Antibody binding to a Dactylosporangium recombinase domain

The target is a resolvase/invertase-type recombinase catalytic domain-containing protein from Dactylosporangium, possibly a single domain of it: MDANLPPLRAVIYLRQMTHVAECAAHADRHGYDTVDTVHDPDGVLLQELLNRAMLGELDVIVTWDYAGLPHNTVPRVELVEQSR

The starting binder is an antibody Fv: VH: DVQLQESGPSLVKPSQTLSLTCSVTGDSVTRFYWSWIRKFPGNRLEYMGYVNWDGGTFYNPSLKSRISITRDTSKNQYYLDLNSVTTEDTATYYCANKAFAYWGQGTLVTVSA VL: DIVLTQSPATLSVTPGNSVSLSCRASQSVSSLLHWYQQKSHESPRLLIKAASTLLSGIPSRFSGSGSGTDFTLSINSVETEDFGMYFCQQLSNLPFTFGGGTKLEIK

In the starting model, the site spans the target's helical N51, M54 and L55, strand residue R9, and loop residues including L5, P6, L8, D59, V74 and R76. The light chain faces the helix, while the heavy chain mostly covers the loops, with heavy K98 forming a salt bridge to D59. All structures and effects described here come from computation, and none has been checked by experiment.

Antibody residues are marked heavy or light, and unmarked residues belong to the target. Numbering runs sequentially along each chain. Each step is compared with the parent sequence, meaning the best design so far.

1. Heavy R31 in CDR-H1 lies against L5 and L8 and hydrogen-bonds to the P6 backbone, while heavy Y33 rests on V74. What does heavy R31V/Y33R do? Prediction: The pair is computed to be strongly unfavorable, and the parent sequence stays. No reliable binding pose emerges. Valine may be too short to span the leucines, and arginine may suit nonpolar V74 poorly, but the two effects cannot be separated.

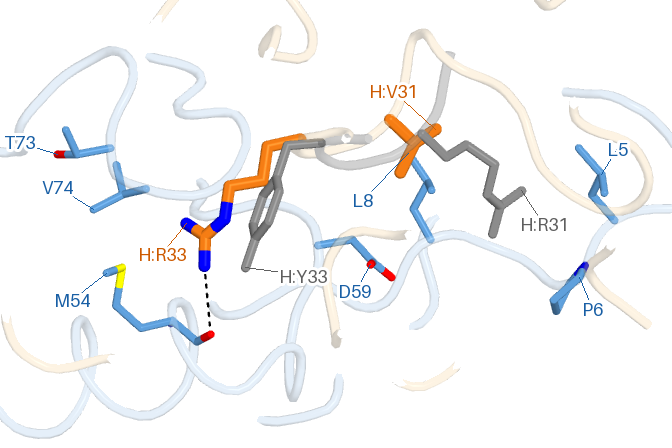
Heavy R31V/Y33R near L5, P6, L8 and V74, with old side chains in gray, new ones in orange and target residues in blue. In every panel, a dashed line is a polar contact in that particular model; the text follows the consensus of the predictions, so the two can differ.

2. Heavy S28 grazes L5, and light L32 in CDR-L1 sits against N51 and L55. How does heavy S28T/light L32W fare? Prediction: This step is computed to be unfavorable and is not kept. The pose shifts, with threonine meeting M1 and L5, and tryptophan contacting L50, N51 and M54 and hydrogen-bonding to N51. The bulky ring does not retain the L55 contact, a loss that may outweigh the additions.

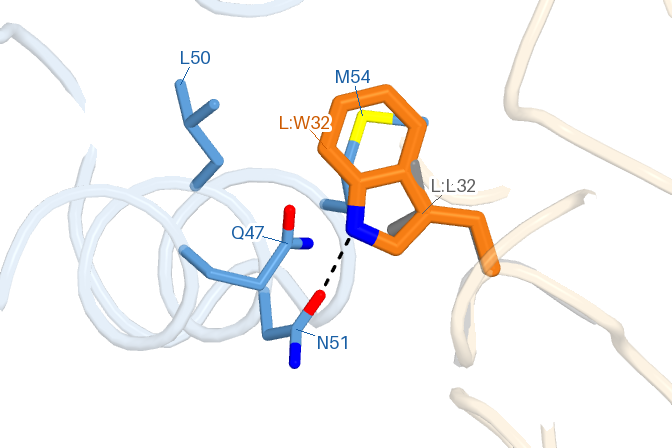
Light L32W with Q47, L50, N51 and M54, the old binder superimposed on the new pose.

3. Heavy D27 only brushes L5, whereas heavy N52 in CDR-H2 hydrogen-bonds to the T73 backbone. What follows from heavy D27I/N52K? Prediction: The result is computed to be highly unfavorable, so both replacements are dropped. The antibody cannot be placed with confidence. A long, charged lysine may fit badly where a compact amide meets the backbone, although removing the aspartate could also disturb CDR-H1.

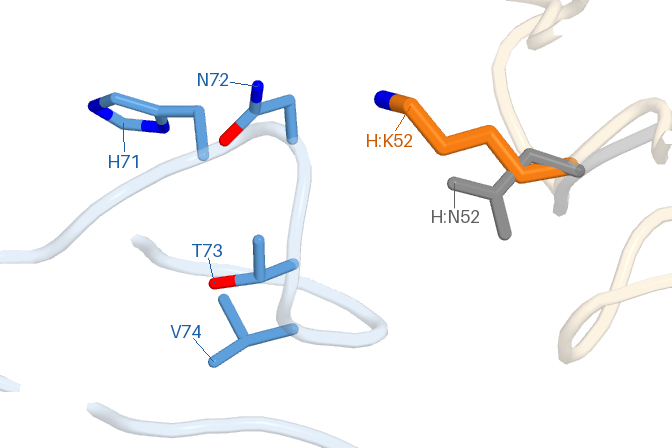
Heavy N52K beside H71, N72, T73 and V74.

4. Heavy R31 engages L5, P6 and L8, and light L91 in CDR-L3 makes marginal contact with M54. What is the effect of heavy R31W/light L91S? Prediction: Together they are computed to be strongly unfavorable, leaving the parent sequence in place. There is no dependable pose to inspect. Tryptophan might crowd the target loop, or serine might remove useful nonpolar surface near M54.

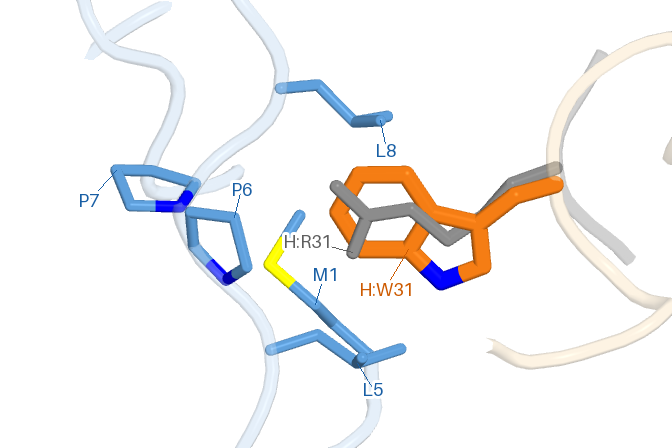
Heavy R31W near L5, P6, P7 and L8, the variant overlaid on the earlier design's pose.

5. What happens with heavy R31Y alone, which replaces the arginine lying along L5 and L8 and bonding to the P6 backbone? Prediction: Tyrosine is computed to be unfavorable, and arginine stays. Both leucine contacts and a hydrogen bond to P6 persist, so the contacts do not explain the decline. Arginine's charge or flexibility may matter.

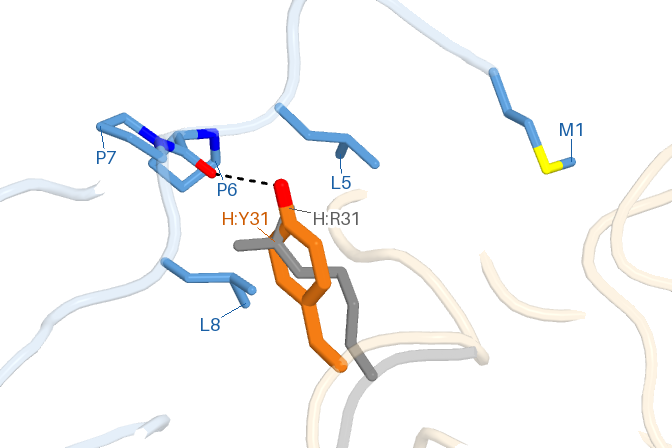
Heavy R31Y with M1, L5, P6, P7 and L8.

6. Light A50 in CDR-L2 touches L55, and light F96 in CDR-L3 rests on M54. How does light A50N/F96L compare with the parent sequence? Prediction: It is computed to be unfavorable by a wide margin and is discarded. The model settles on no trustworthy pose. A polar amide beside L55 and the loss of an aromatic face against methionine are both plausible causes.

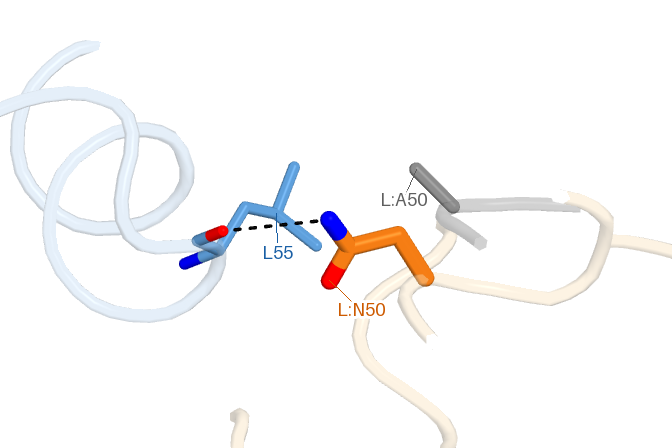
Light A50N next to L55.

7. Heavy G26 lies just within reach of L5, and light F96 presses on M54. What does heavy G26L/light F96Y bring? Prediction: The combination is computed to be unfavorable, and neither replacement is retained. Leucine still only skims L5, while tyrosine makes faint contact with M54 and V74. The added hydroxyl may loosen the fit on M54, though losing a flexible glycine could contribute.

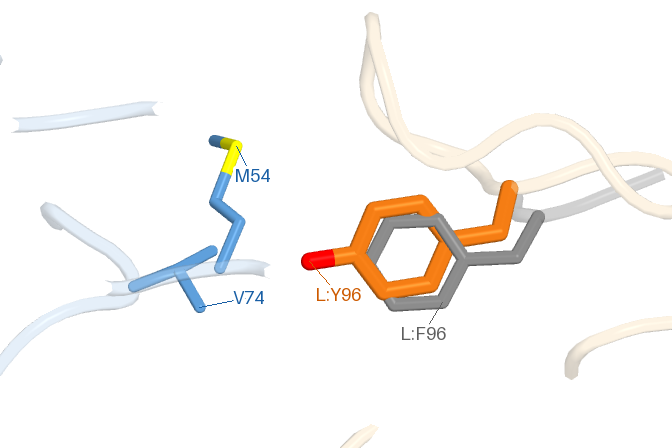
Light F96Y with M54 and V74.

8. Heavy A99 in CDR-H3 and light F96 contact the helix at L55 and M54, respectively. What comes of heavy A99D/light F96I? Prediction: This pair is computed to be highly unfavorable, and the parent sequence stands. The binding geometry becomes uncertain. Burying a carboxylate against leucine would probably be costly, and branched isoleucine may be a poor substitute for a flat ring.

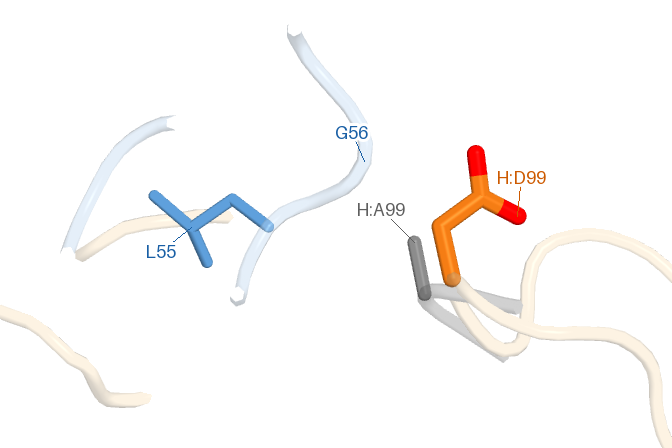
Heavy A99D near L55 and G56, the variant superimposed on the earlier design's pose.

9. Heavy Y33 in CDR-H1 leans on V74. What does heavy Y33W do? Prediction: Tryptophan is computed to be favorable and enters the parent sequence. It keeps V74 and also reaches M54, while light F96 gains contact with V74. The larger ring likely bridges these two nonpolar target residues more fully than tyrosine can.

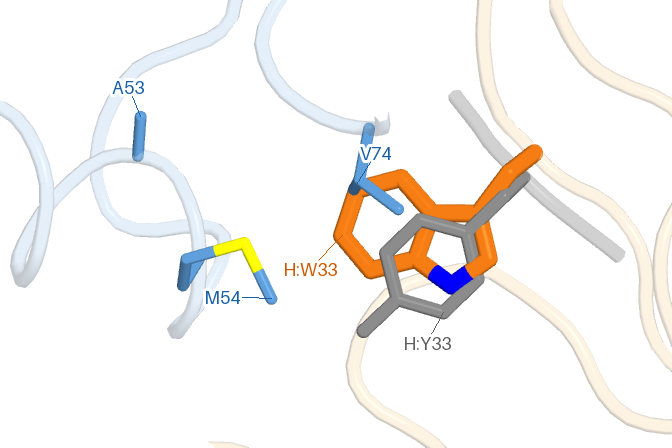
Heavy Y33W with A53, M54 and V74.

10. Heavy G26 grazes L5, and heavy F32, also in CDR-H1, now lies against L8 and D59. How does heavy G26Y/F32H fare? Prediction: The step is computed to be favorable, and both replacements carry forward. Tyrosine only brushes L5, histidine keeps D59 but loses L8, and heavy N52 gives up its hydrogen bond to T73. These contacts do not account for the gain. A polar ring may be a better neighbor for acidic D59, but neither replacement is tested alone.

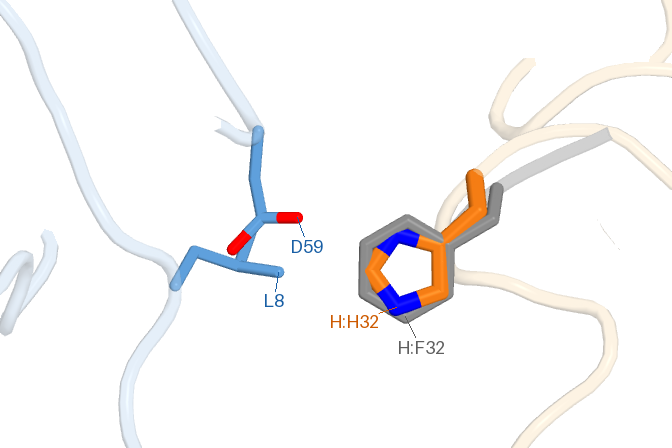
Heavy F32H beside L8 and D59.

11. Heavy R31 still contacts L5 and L8 and bonds to the P6 backbone. What is the effect of heavy R31P? Prediction: Proline is computed to be strongly unfavorable, so arginine remains. No credible pose is found. Proline lacks arginine's reach and hydrogen-bond donors, and its constrained backbone may also distort CDR-H1.

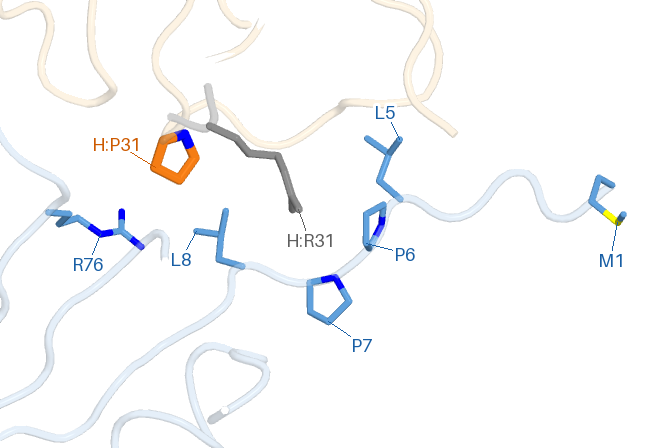
Heavy R31P near L5, P6, L8 and R76.

12. Neither heavy T30 in CDR-H1 nor heavy D54 in CDR-H2 touches the target consistently. What follows from heavy T30S/D54E? Prediction: Computed to be favorable, the pair joins the parent sequence. Serine lightly touches R76, glutamate has no lasting contact, and heavy W53 gains contact with P75. The benefit may be indirect, through loop adjustments that seat this tryptophan better, and cannot be assigned to either replacement.

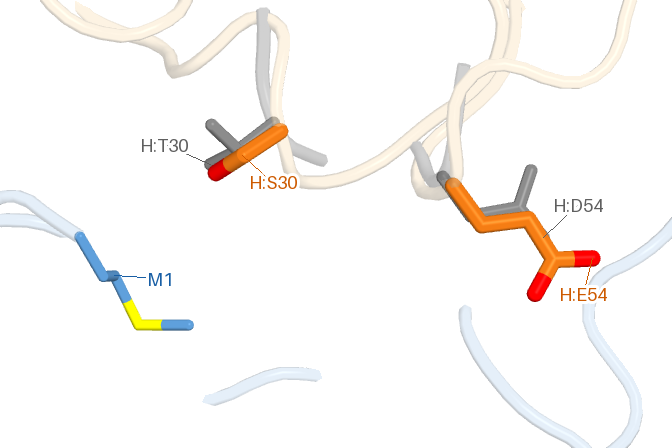
Heavy T30S/D54E shown with M1.

13. Light L32 sits against N51 and L55 on the helix. What happens with light L32Y? Prediction: This single replacement is computed to be highly unfavorable and is not adopted. Tyrosine rests on N51 and hydrogen-bonds to Q47 and N51, but loses L55, as tryptophan does in step 2. New polar bonds seem to be a poor trade for the fit between two leucines.

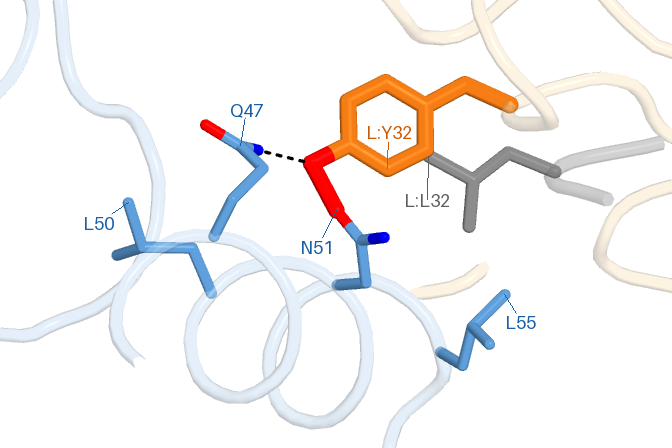
Light L32Y with Q47, L50, N51 and L55.

14. Heavy W53 in CDR-H2 covers P75 and R76, and light A50 meets L55. What does heavy W53Y/light A50W bring? Prediction: The outcome is computed to be strongly unfavorable, and the parent sequence is unchanged. The complex has no reliable pose. Tyrosine may cover the target loop less well, or tryptophan may overfill the space beside L55.

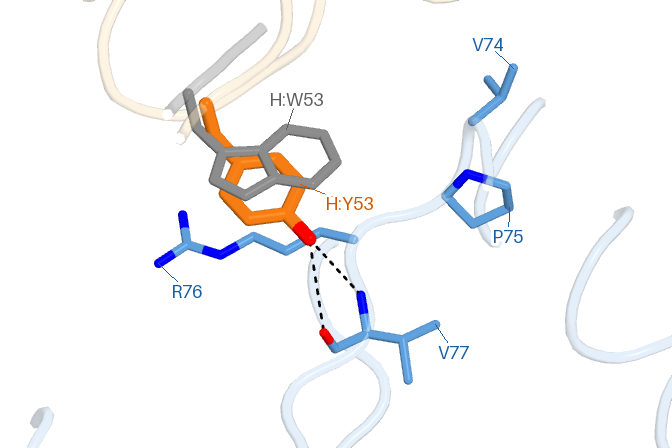
Heavy W53Y near V74, P75, R76 and V77.

15. Heavy A99 contacts L55, and light L32 contacts both N51 and L55. How does heavy A99I/light L32N compare? Prediction: The pair is computed to be unfavorable and is set aside. Isoleucine only skims M54, L55 and G56, and asparagine just reaches N51, although light K49 gains a hydrogen bond to the L55 backbone. A looser nonpolar fit around L55 is the likely cost, and either replacement could be responsible.

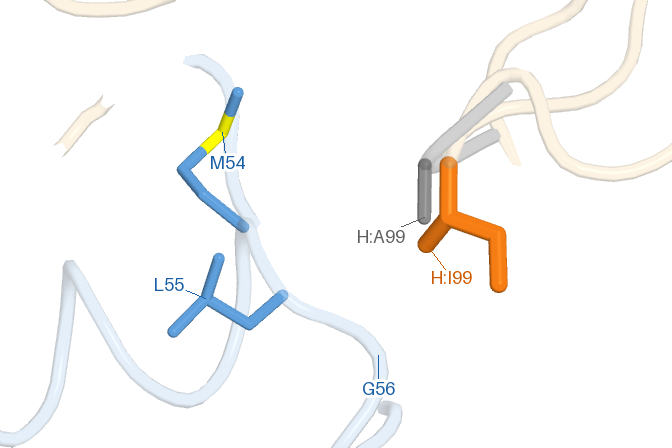
Heavy A99I with M54, L55 and G56.

The best design comes from step 12. It carries heavy G26Y/T30S/F32H/Y33W/D54E with an unchanged light chain, and is computed to be far more favorable than the start, with a confidently modelled interface.

Its sequence is: VH: DVQLQESGPSLVKPSQTLSLTCSVTYDSVSRHWWSWIRKFPGNRLEYMGYVNWEGGTFYNPSLKSRISITRDTSKNQYYLDLNSVTTEDTATYYCANKAFAYWGQGTLVTVSA VL: DIVLTQSPATLSVTPGNSVSLSCRASQSVSSLLHWYQQKSHESPRLLIKAASTLLSGIPSRFSGSGSGTDFTLSINSVETEDFGMYFCQQLSNLPFTFGGGTKLEIK

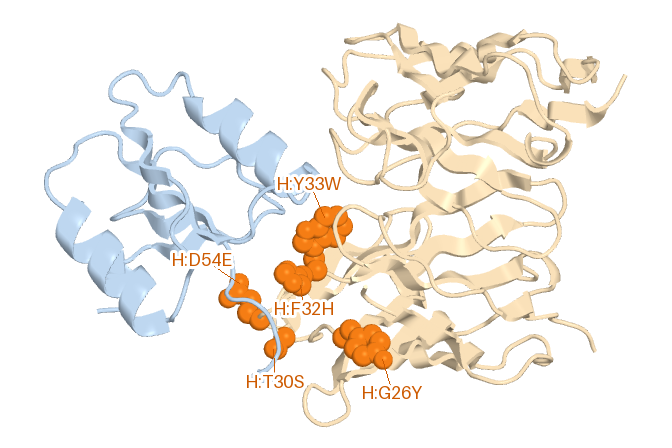
The whole final complex, with the target in pale blue, the binder in pale orange and side chains that differ from the start as orange spheres.

The predictions favor close nonpolar contact with M54, L55 and V74. Around M54 and V74, large hydrophobic side chains appear to fit well: heavy W33 spans both, light F96 and light L91 meet M54, and heavy Y50 and light L94 meet V74. Nearby, the broad ring of heavy W53 covers P75 and R76. Heavy Y33W is the only gain traced to a single replacement. L55 seems to prefer smaller aliphatic partners, namely heavy A99, light A50 and light L32.

At L5, P6 and L8, the predictions favor arginine at heavy position 31, even over a tyrosine that makes the same contacts. Heavy K98 keeps its salt bridge to D59 despite the nearby positive charge of R9, though no step tests its importance.

The models argue against replacing heavy R31, especially with proline, and against trading the L55 contact of light L32 for hydrogen bonds. Bulky or polar residues at the two alanines, and replacements of light F96 or heavy W53, also look best avoided, although that evidence comes only from paired replacements.